# A nanobody against a Mesorhizobium Myb-like domain

This site on the Myb-like domain-containing protein from Mesorhizobium mixes two kinds of chemistry. A small patch of leucine and valine lies among long, flexible, charged side chains, on a surface made of both helix and loop. A binder has to cover the nonpolar patch while leaving the neighboring charges either paired or in water.

The target sequence is: MGVVWMERDRSKGRWTREELKQLKQLAAKRVDLNVIAKELGRTPSAVRTKATQRAIPLKGTKKIGLV

The starting nanobody (VHH) is: EVQLVESGGGVVQPGGSLRLSCAASGSTRGVLYMAWYRQAPGKQRELVALILDDGFTISADSVKGRFTISRVNAKDTVYLQMNSLRPEDTALYYCYMRRWLGGVDYDYWGQGTLVTVSS

Here is the predicted structure of the unmutated complex.
């Protein structure tokens, strides 16, 4: 399977250790995605993607139909 | 069950200050955070500030440096100190609490307290 193209530029999109810690903390406290994103200065999409990559559960941001 | 009662709203001049209070009654077991939201006429309800059970706070960019959320755990009371008020801060301010028990989110809202900043 082909992989998506990855931009290797880390200058503006790179997640710091502190940002990841803060994401985990806020997600564990059931803070809404949009609030987390605003606090981190990131888009909601970027936060969701990182949370998925790190297997961090987010408060009900959407439902898959069967779940 | 949990009930939230806000107080401290009123009419102030631009540049003025107010302190809102929110008293929680009932169980606080499983509380993850308390917060203040506001809703201005014709706008969606928006977060103003929140305080986690460990004391960490988040504030909306529009109020950073002017509003401070704080909590007194012995009284189960949350405050919002609002300084340097502007007309755009005019809104109905709601207290909010999130509890997490047995894998279920519980949301509690107060009745709201009106803040009017008139020029």
């Amino acid at each position: 399977m082909g992989v998506v193209w990855m931009e290797r530029d880390r200058s503006k999109g790179r997640w710091t250790r502190e940002e990841l810690k803060q994401l985990k903390q806020l997600a564990a406290k059931r803070v809404d995605l949009n609030v987390i994103a605003k606090e981190l200065g990131r888009t909601p999409s970027a936060v969701r993607t990182k949370a998925t990559q790190r297997a961090i559960p987010l408060k009900g941001t959407k439902k898959i139909g069967l779940v | 069950e949990v009930q939230l009662v806000e107080s401290g709203g009123g009419v102030v001049q631009p540049g003025g200050s107010l302190r809102l209070s929110c008293a929680a009654s009932g169980s606080t077991r499983g509380v993850l955070y308390m917060a203040w939201y506001r809703q201005a006429p014709g706008k969606q309800r928006e977060l103003v500030a929140l305080i986690l059970d460990d004391g960490f706070t988040i504030s909306a960019d529009s109020v950073k440096g002017r509003f401070t959320i704080s909590r007194v755990n012995a009284k189960d009371t949350v405050y919002l100190q609002m300084n340097s008020l502007r007309p755009e801060d005019t809104a109905l301010y709601y207290c909010y609490m999130r509890r997490w028990l047995g894998g279920v989110d519980y949301d509690y809202w107060g009745q709201g307290t009106l803040v009017t900043v008139s020029s």

Every structure here is predicted, and the effect of each replacement is inferred from a model's assessment of the interface, with nothing measured. Each step is made on the best design so far, called the reference, and compared with it. Numbering runs sequentially along each chain and follows no antibody scheme.

## CDR1 and CDR3 near the target's R30

The first step combines R29F/W100R. In the starting design, the binder's R29 in CDR1 has no persistent contact with the target, while W100 in CDR3 lies against the target's R30. The pair is computed to be neutral, and the reference stands.

F29 finds no steady partner either. R100 still rests against R30, now bringing like charges together. The long arginine side chain may supply enough of the tryptophan's packing to make that repulsion tolerable.

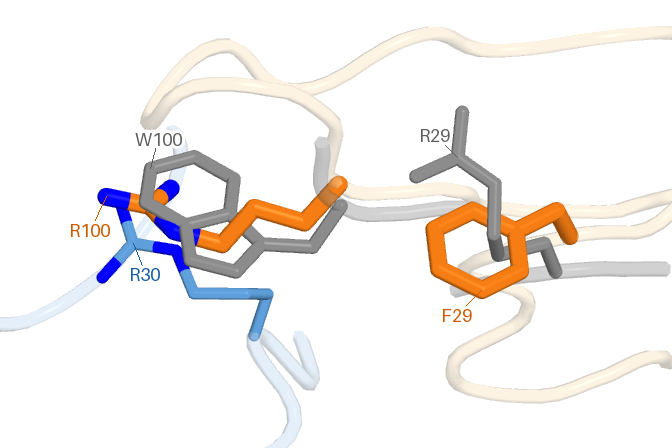
R29F/W100R is shown near the target's R30, with old side chains in gray, new ones in orange and target residues in blue. Dashes in these pictures mark polar contacts in a single prediction; the text follows the consensus of the predictions, so the two can differ.

## The side chains around the target's V31

L50F puts an aromatic ring in place of a CDR2 leucine that touches the target's V31. It is computed to be strongly unfavorable and is dropped. The model no longer places the nanobody reliably, so there are no new contacts to read. Both side chains are nonpolar, which suggests a problem of shape: a broad, flat ring may not fit where leucine does.

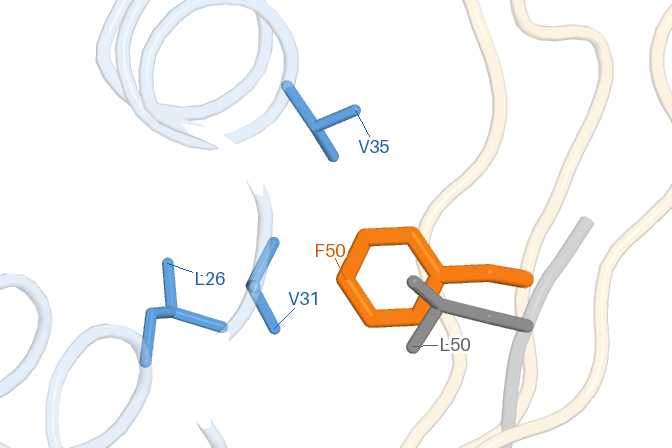
L50F is shown with the target's L26, V31 and V35.

Y33F removes the hydroxyl from a CDR1 tyrosine that also lies against the target's V31. This replacement is computed to be favorable and enters the reference. F33 keeps the contact with V31, so no new partner explains the gain. A plausible reading is that the ring does the useful work, while a hydroxyl beside a valine gives up water for little return.

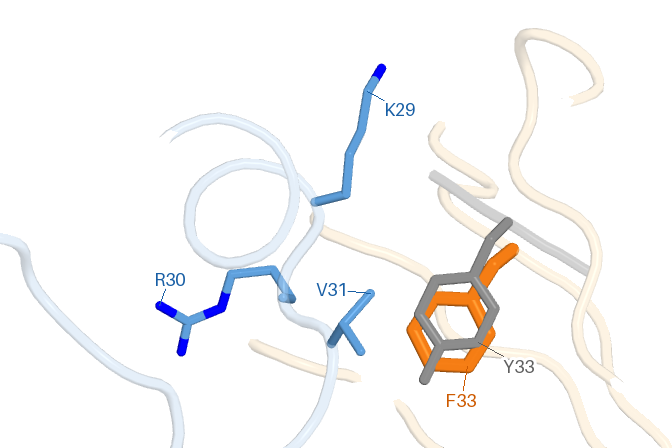
Y33F appears beside the target's K29, R30 and V31.

With F33 in place, L50R exchanges the leucine on the target's V31 for a long, positively charged side chain. The computed effect is very unfavorable, and L50 stays. No dependable binding geometry emerges. Although the target's acidic D32 is nearby, arginine probably fits this space poorly and brings a charge against nonpolar surface.

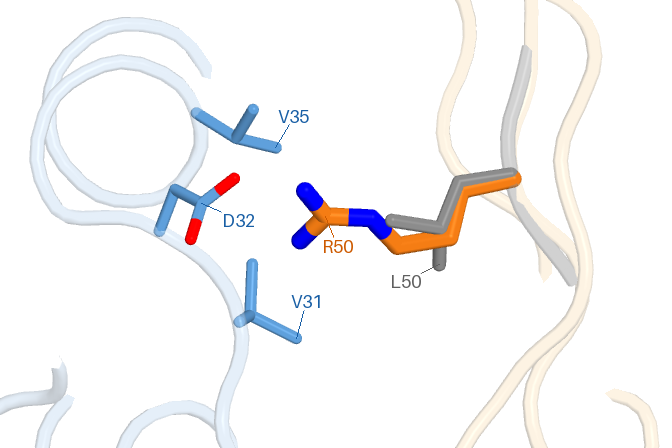
The L50R variant is laid onto the reference pose, with the target's V31, D32 and V35.

## CDR3 and the target's charged loops

R98Y alters a CDR3 residue with several roles. The binder's R98 donates a hydrogen bond to the backbone of the target's R30, forms a salt bridge with its D32, and lies along R30 and K59, close to the lysine's like charge. Tyrosine here is computed to be highly unfavorable and is not kept.

The predicted complex is too uncertain to interpret. A rigid, bulky ring may be unable to follow the path that a flexible side chain takes between these loop residues.

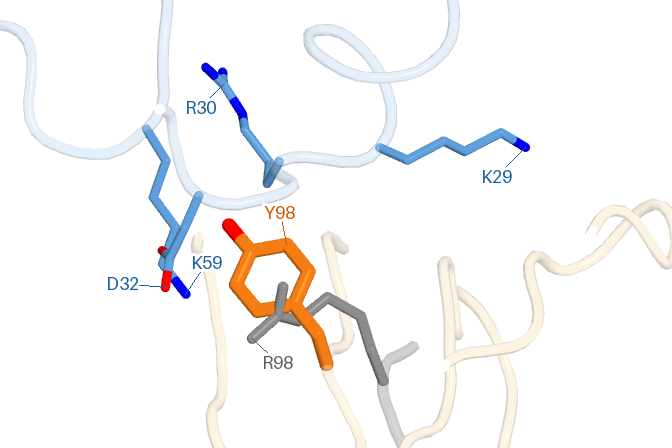
R98Y is drawn among the target's K29, R30, D32 and K59.

Further along CDR3, D107N neutralizes an aspartate that has no stable contact with the target. The step is computed to be unfavorable, so the reference keeps D107.

N107 makes no lasting contact either, but its neighbors shift. The binder's R98 stops packing against the target's R30 and sits near its charge, while the binder's D105 moves its packing from the target's K59 to R30. The aspartate may help balance this cluster of positive charges, since electrostatic attraction does not require direct contact.

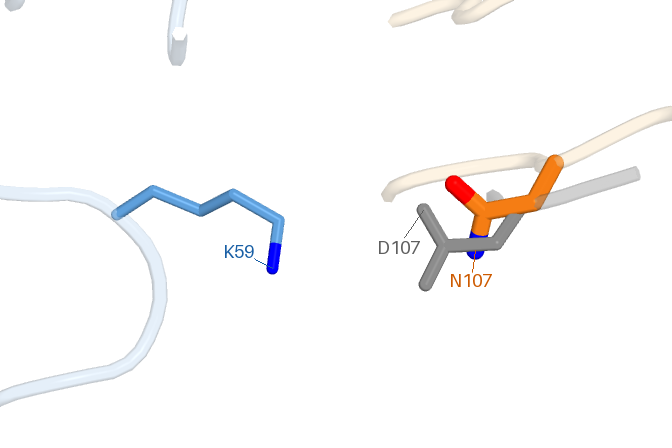
D107N is shown with the target's K59.

## CDR2 and the target's helices

I58H places a polar ring where a CDR2 isoleucine rests on the target's helical residues L26 and E39. This is computed to be strongly unfavorable, and isoleucine is retained.

H58 forms hydrogen bonds with the target's Q22 and E39 and still lies against E39, but the L26 contact is gone. The binder's R98 also loses its packing on the target's R30. Hydrogen bonds near a protein surface compete with water, and these probably do not repay the lost nonpolar contact.

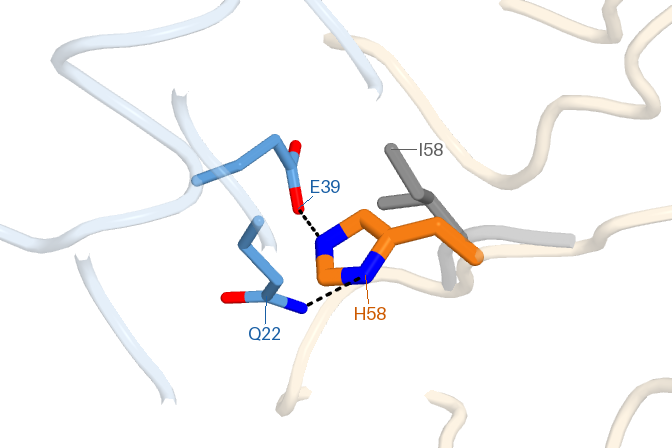
I58H is shown with the target's Q22 and E39, the old binder laid onto the new pose.

L50Y returns to the leucine that meets the target's V31, this time with a hydroxyl-bearing ring. The result is computed to be very unfavorable, leaving the reference unchanged. The model cannot settle on a placement. As with phenylalanine, the ring is likely the wrong shape, and the added hydroxyl evidently offers no rescue.

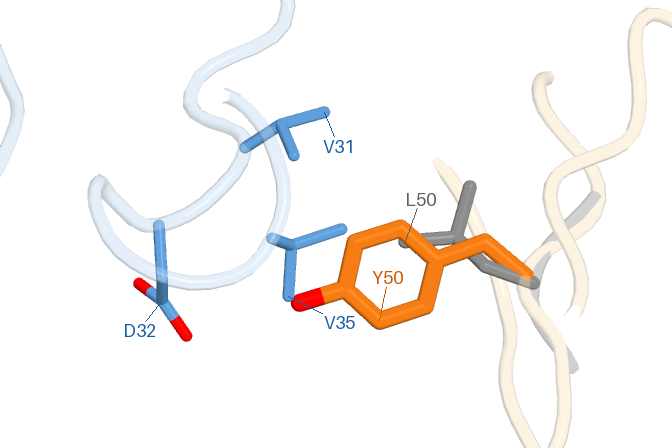
The L50Y variant is overlaid on the reference pose beside the target's V31, D32 and V35.

## Positions 58, 98 and 100, from helix to loop

I58F/R98E changes both regions together. I58 touches the target's L26 and E39, while R98 bonds to the target's R30 backbone, pairs with its D32 and lies along R30 and K59. Together the replacements are computed to be highly unfavorable, and neither is carried forward.

No trustworthy arrangement results. Glutamate could attract K59 but be repelled by D32, and phenylalanine could crowd the helical surface. The step does not separate these possibilities.

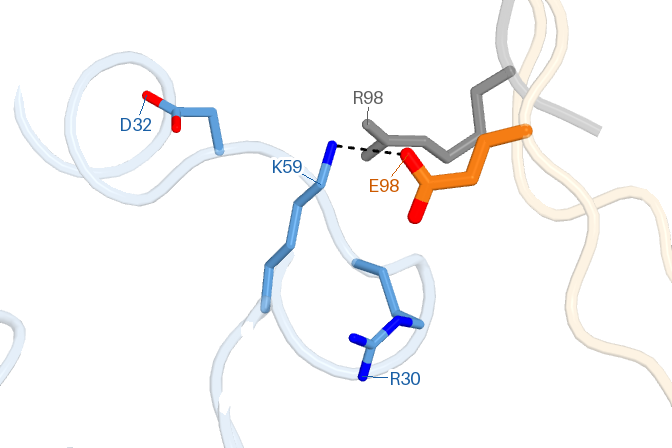
R98E is drawn with the target's R30, D32 and K59.

R98Q substitutes a neutral amide for the same arginine, with its backbone bond to the target's R30, its salt bridge to D32 and its closeness to K59. Glutamine is computed to be favorable, and the reference now carries Y33F/R98Q.

Q98 gives up the salt bridge and the backbone bond, but still lies against R30 and now hydrogen bonds to K59. That lysine also gains a hydrogen bond from the binder's Y96 and a salt bridge from D107. Removing the neighboring positive charge seems to let K59 settle among polar partners in CDR3, which apparently outweighs the lost bonds.

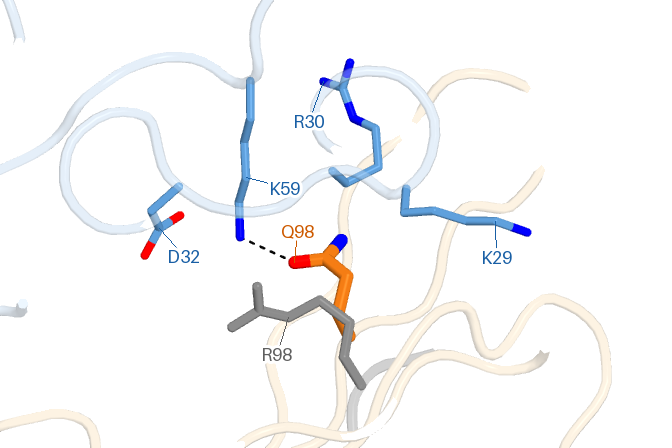
R98Q appears among the target's K29, R30, D32 and K59.

R29F/W100Y again replaces the binder's R29, which lacks a steady partner, and puts a smaller aromatic side chain where W100 covers the target's R30. The computed effect is essentially neutral, and the pair is not adopted. F29 makes no regular contact, and Y100 lies on R30 as tryptophan does. Aromatic rings generally suit arginine, and the smaller ring appears sufficient.

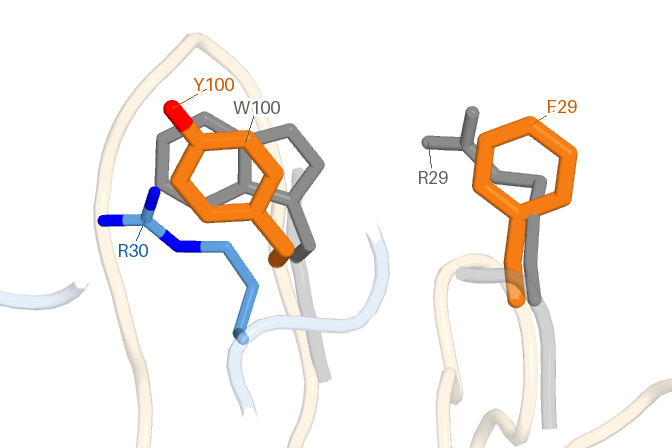
R29F/W100Y is shown with the target's R30.

## The surface from the target's L26 to V31

L32I/D53L changes two binder residues that meet the target's K29. L32 in CDR1 lies against both K29 and R30, and D53 in CDR2 forms a salt bridge with K29. The combination is computed to be strongly unfavorable and is set aside.

The nanobody's position becomes uncertain. Leucine cannot pair with the lysine's charge, and isoleucine moves a branch closer to the CDR1 backbone. Either change, or both, could be responsible.

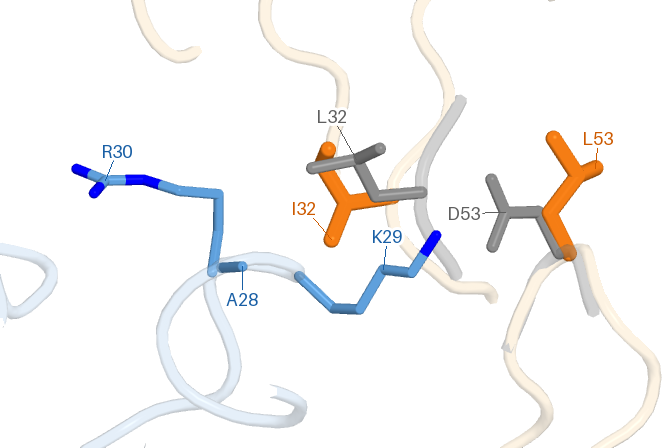
The L32I/D53L variant is laid onto the reference pose with the target's A28, K29 and R30.

L50F is now made on the reference containing F33 and Q98, where L50 still contacts the target's V31. Once more it is computed to be very unfavorable and is discarded. Again no reliable complex forms in the model, suggesting a local constraint that the gains elsewhere do not relieve.

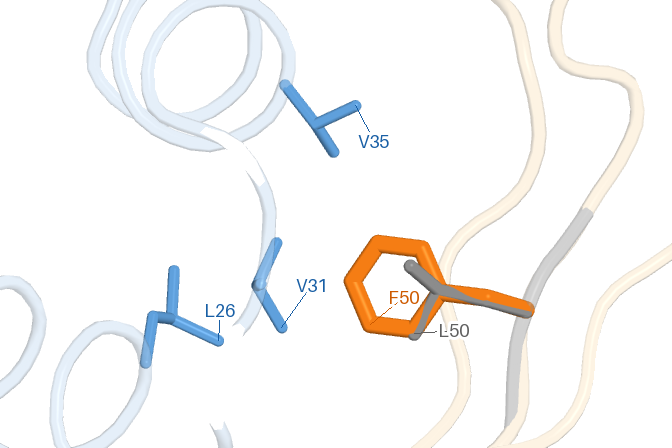
L50F is superimposed on the reference pose near the target's L26, V31 and V35.

F56H/Q98D replaces the CDR2 phenylalanine covering the target's L26, along with the glutamine that touches its R30 and hydrogen bonds to its K59. This step is computed to be highly unfavorable, so F56 and Q98 remain.

The model offers no credible contacts to examine. Histidine is a more polar partner for leucine, while aspartate is shorter than glutamine and adds negative charge near the target's D32. Both are reasonable suspects, but neither is tested alone.

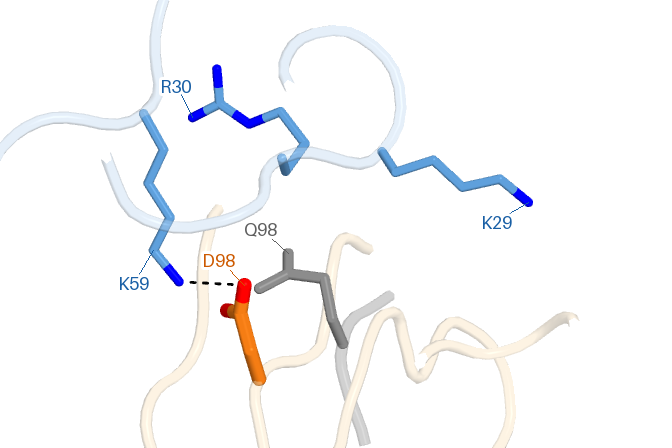
Q98D is shown with the target's K29, R30 and K59.

L52W greatly enlarges a CDR2 side chain that lies along the target's K29. Tryptophan is computed to be strongly unfavorable here, and the leucine stays. The variant has no well-defined placement. With the binder's L32 and D53 also gathered around this lysine, there may be too little room for an indole.

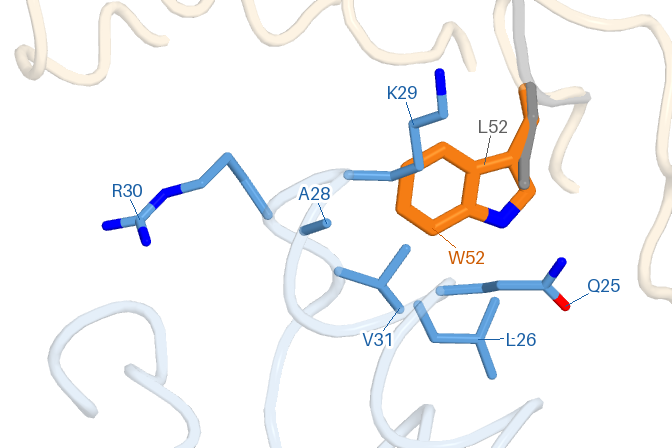
The L52W variant is laid onto the reference pose with the target's Q25, L26, A28, K29, R30 and V31.

L50V shortens the leucine on the target's V31 while keeping it aliphatic. Its computed effect is very unfavorable, and the reference is unchanged. The model again fails to position the binder with confidence. Valine may fall short of V31, and alongside the larger replacements this suggests that the position depends on leucine's particular reach and shape.

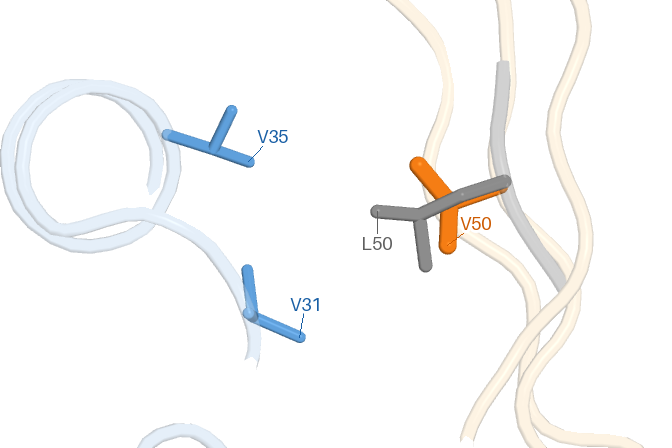
L50V is overlaid on the reference pose beside the target's V31 and V35.

## CDR1 and CDR3 at the target's K29 and R30

L32T/W100Y puts a small polar residue in place of the leucine touching the target's K29 and R30, and tyrosine in place of the tryptophan on R30. The pair is computed to be favorable, and both replacements join the reference.

T32 hydrogen bonds to the backbone of K29 and still packs against that residue, though no longer against R30. Y100 maintains the R30 contact, and the binder's D53 now packs against K29 as well as pairing with it. The new backbone bond is an attractive explanation, since W100Y is neutral when paired with R29F. However, L32T is never tested alone, so the gain belongs to the pair.

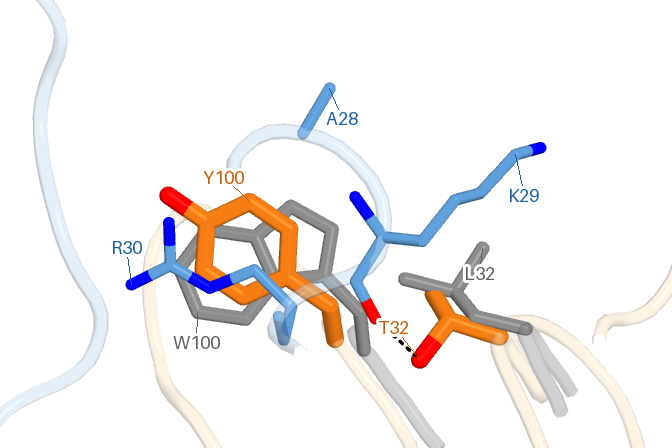
L32T/W100Y is drawn with the target's A28, K29 and R30.

T32D exchanges that threonine, which touches the target's K29 and bonds to its backbone, for an aspartate. The replacement is computed to be strongly unfavorable, and T32 is retained.

No convincing pose remains. An acid might seem suited to the nearby lysine and arginine, but a carboxylate cannot donate a hydrogen bond as a hydroxyl can, and it is costly to withdraw from water. Either property could count against it so close to the target's backbone.

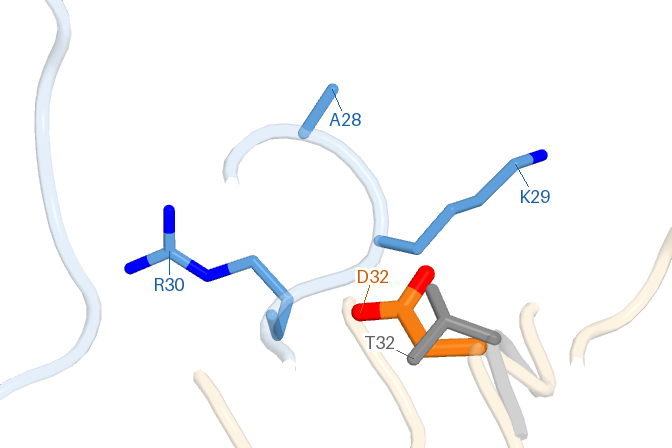
The T32D variant is laid onto the reference pose with the target's A28, K29 and R30.

## The interface as a whole

The best design carries L32T/Y33F/R98Q/W100Y. It is computed to be far more favorable than the start, although its predicted interface is only moderately confident.

Its sequence is: EVQLVESGGGVVQPGGSLRLSCAASGSTRGVTFMAWYRQAPGKQRELVALILDDGFTISADSVKGRFTISRVNAKDTVYLQMNSLRPEDTALYYCYMQRYLGGVDYDYWGQGTLVTVSS

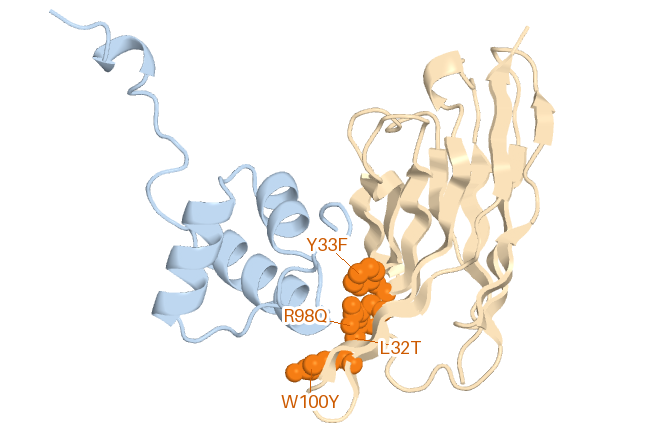
The final complex is shown with the target in pale blue, the binder in pale orange and the side chains that differ from the start as orange spheres.

The predictions favor a closely fitted nonpolar center, with the binder's F33 and L50 on the target's V31, F56 on L26, and the framework's L47 together with I58 on V35. The evidence is firmest for leucine at 50, where aromatic, charged and shorter side chains all fare much worse. Phenylalanine is preferred to tyrosine at 33, and isoleucine to histidine at 58. L47 is untested, and F56 is changed only in a pair.

Around that center, the predictions favor specific partners for the target's basic residues. Its K29 is met by a small hydroxyl side chain at binder position 32, leucine at 52 and aspartate at 53. Its R30 pairs with the binder's D105 and lies against the comparatively tolerant position 100. Its K59 is best served by a neutral amide at 98, supported by Y96 and D107. The modelled results argue against bulky rings at 50, 52 and 98, against neutralizing D107, and against adding acids simply because the site is basic: aspartate at 32 is strongly unfavorable alone, as are both pairs that place an acid at 98.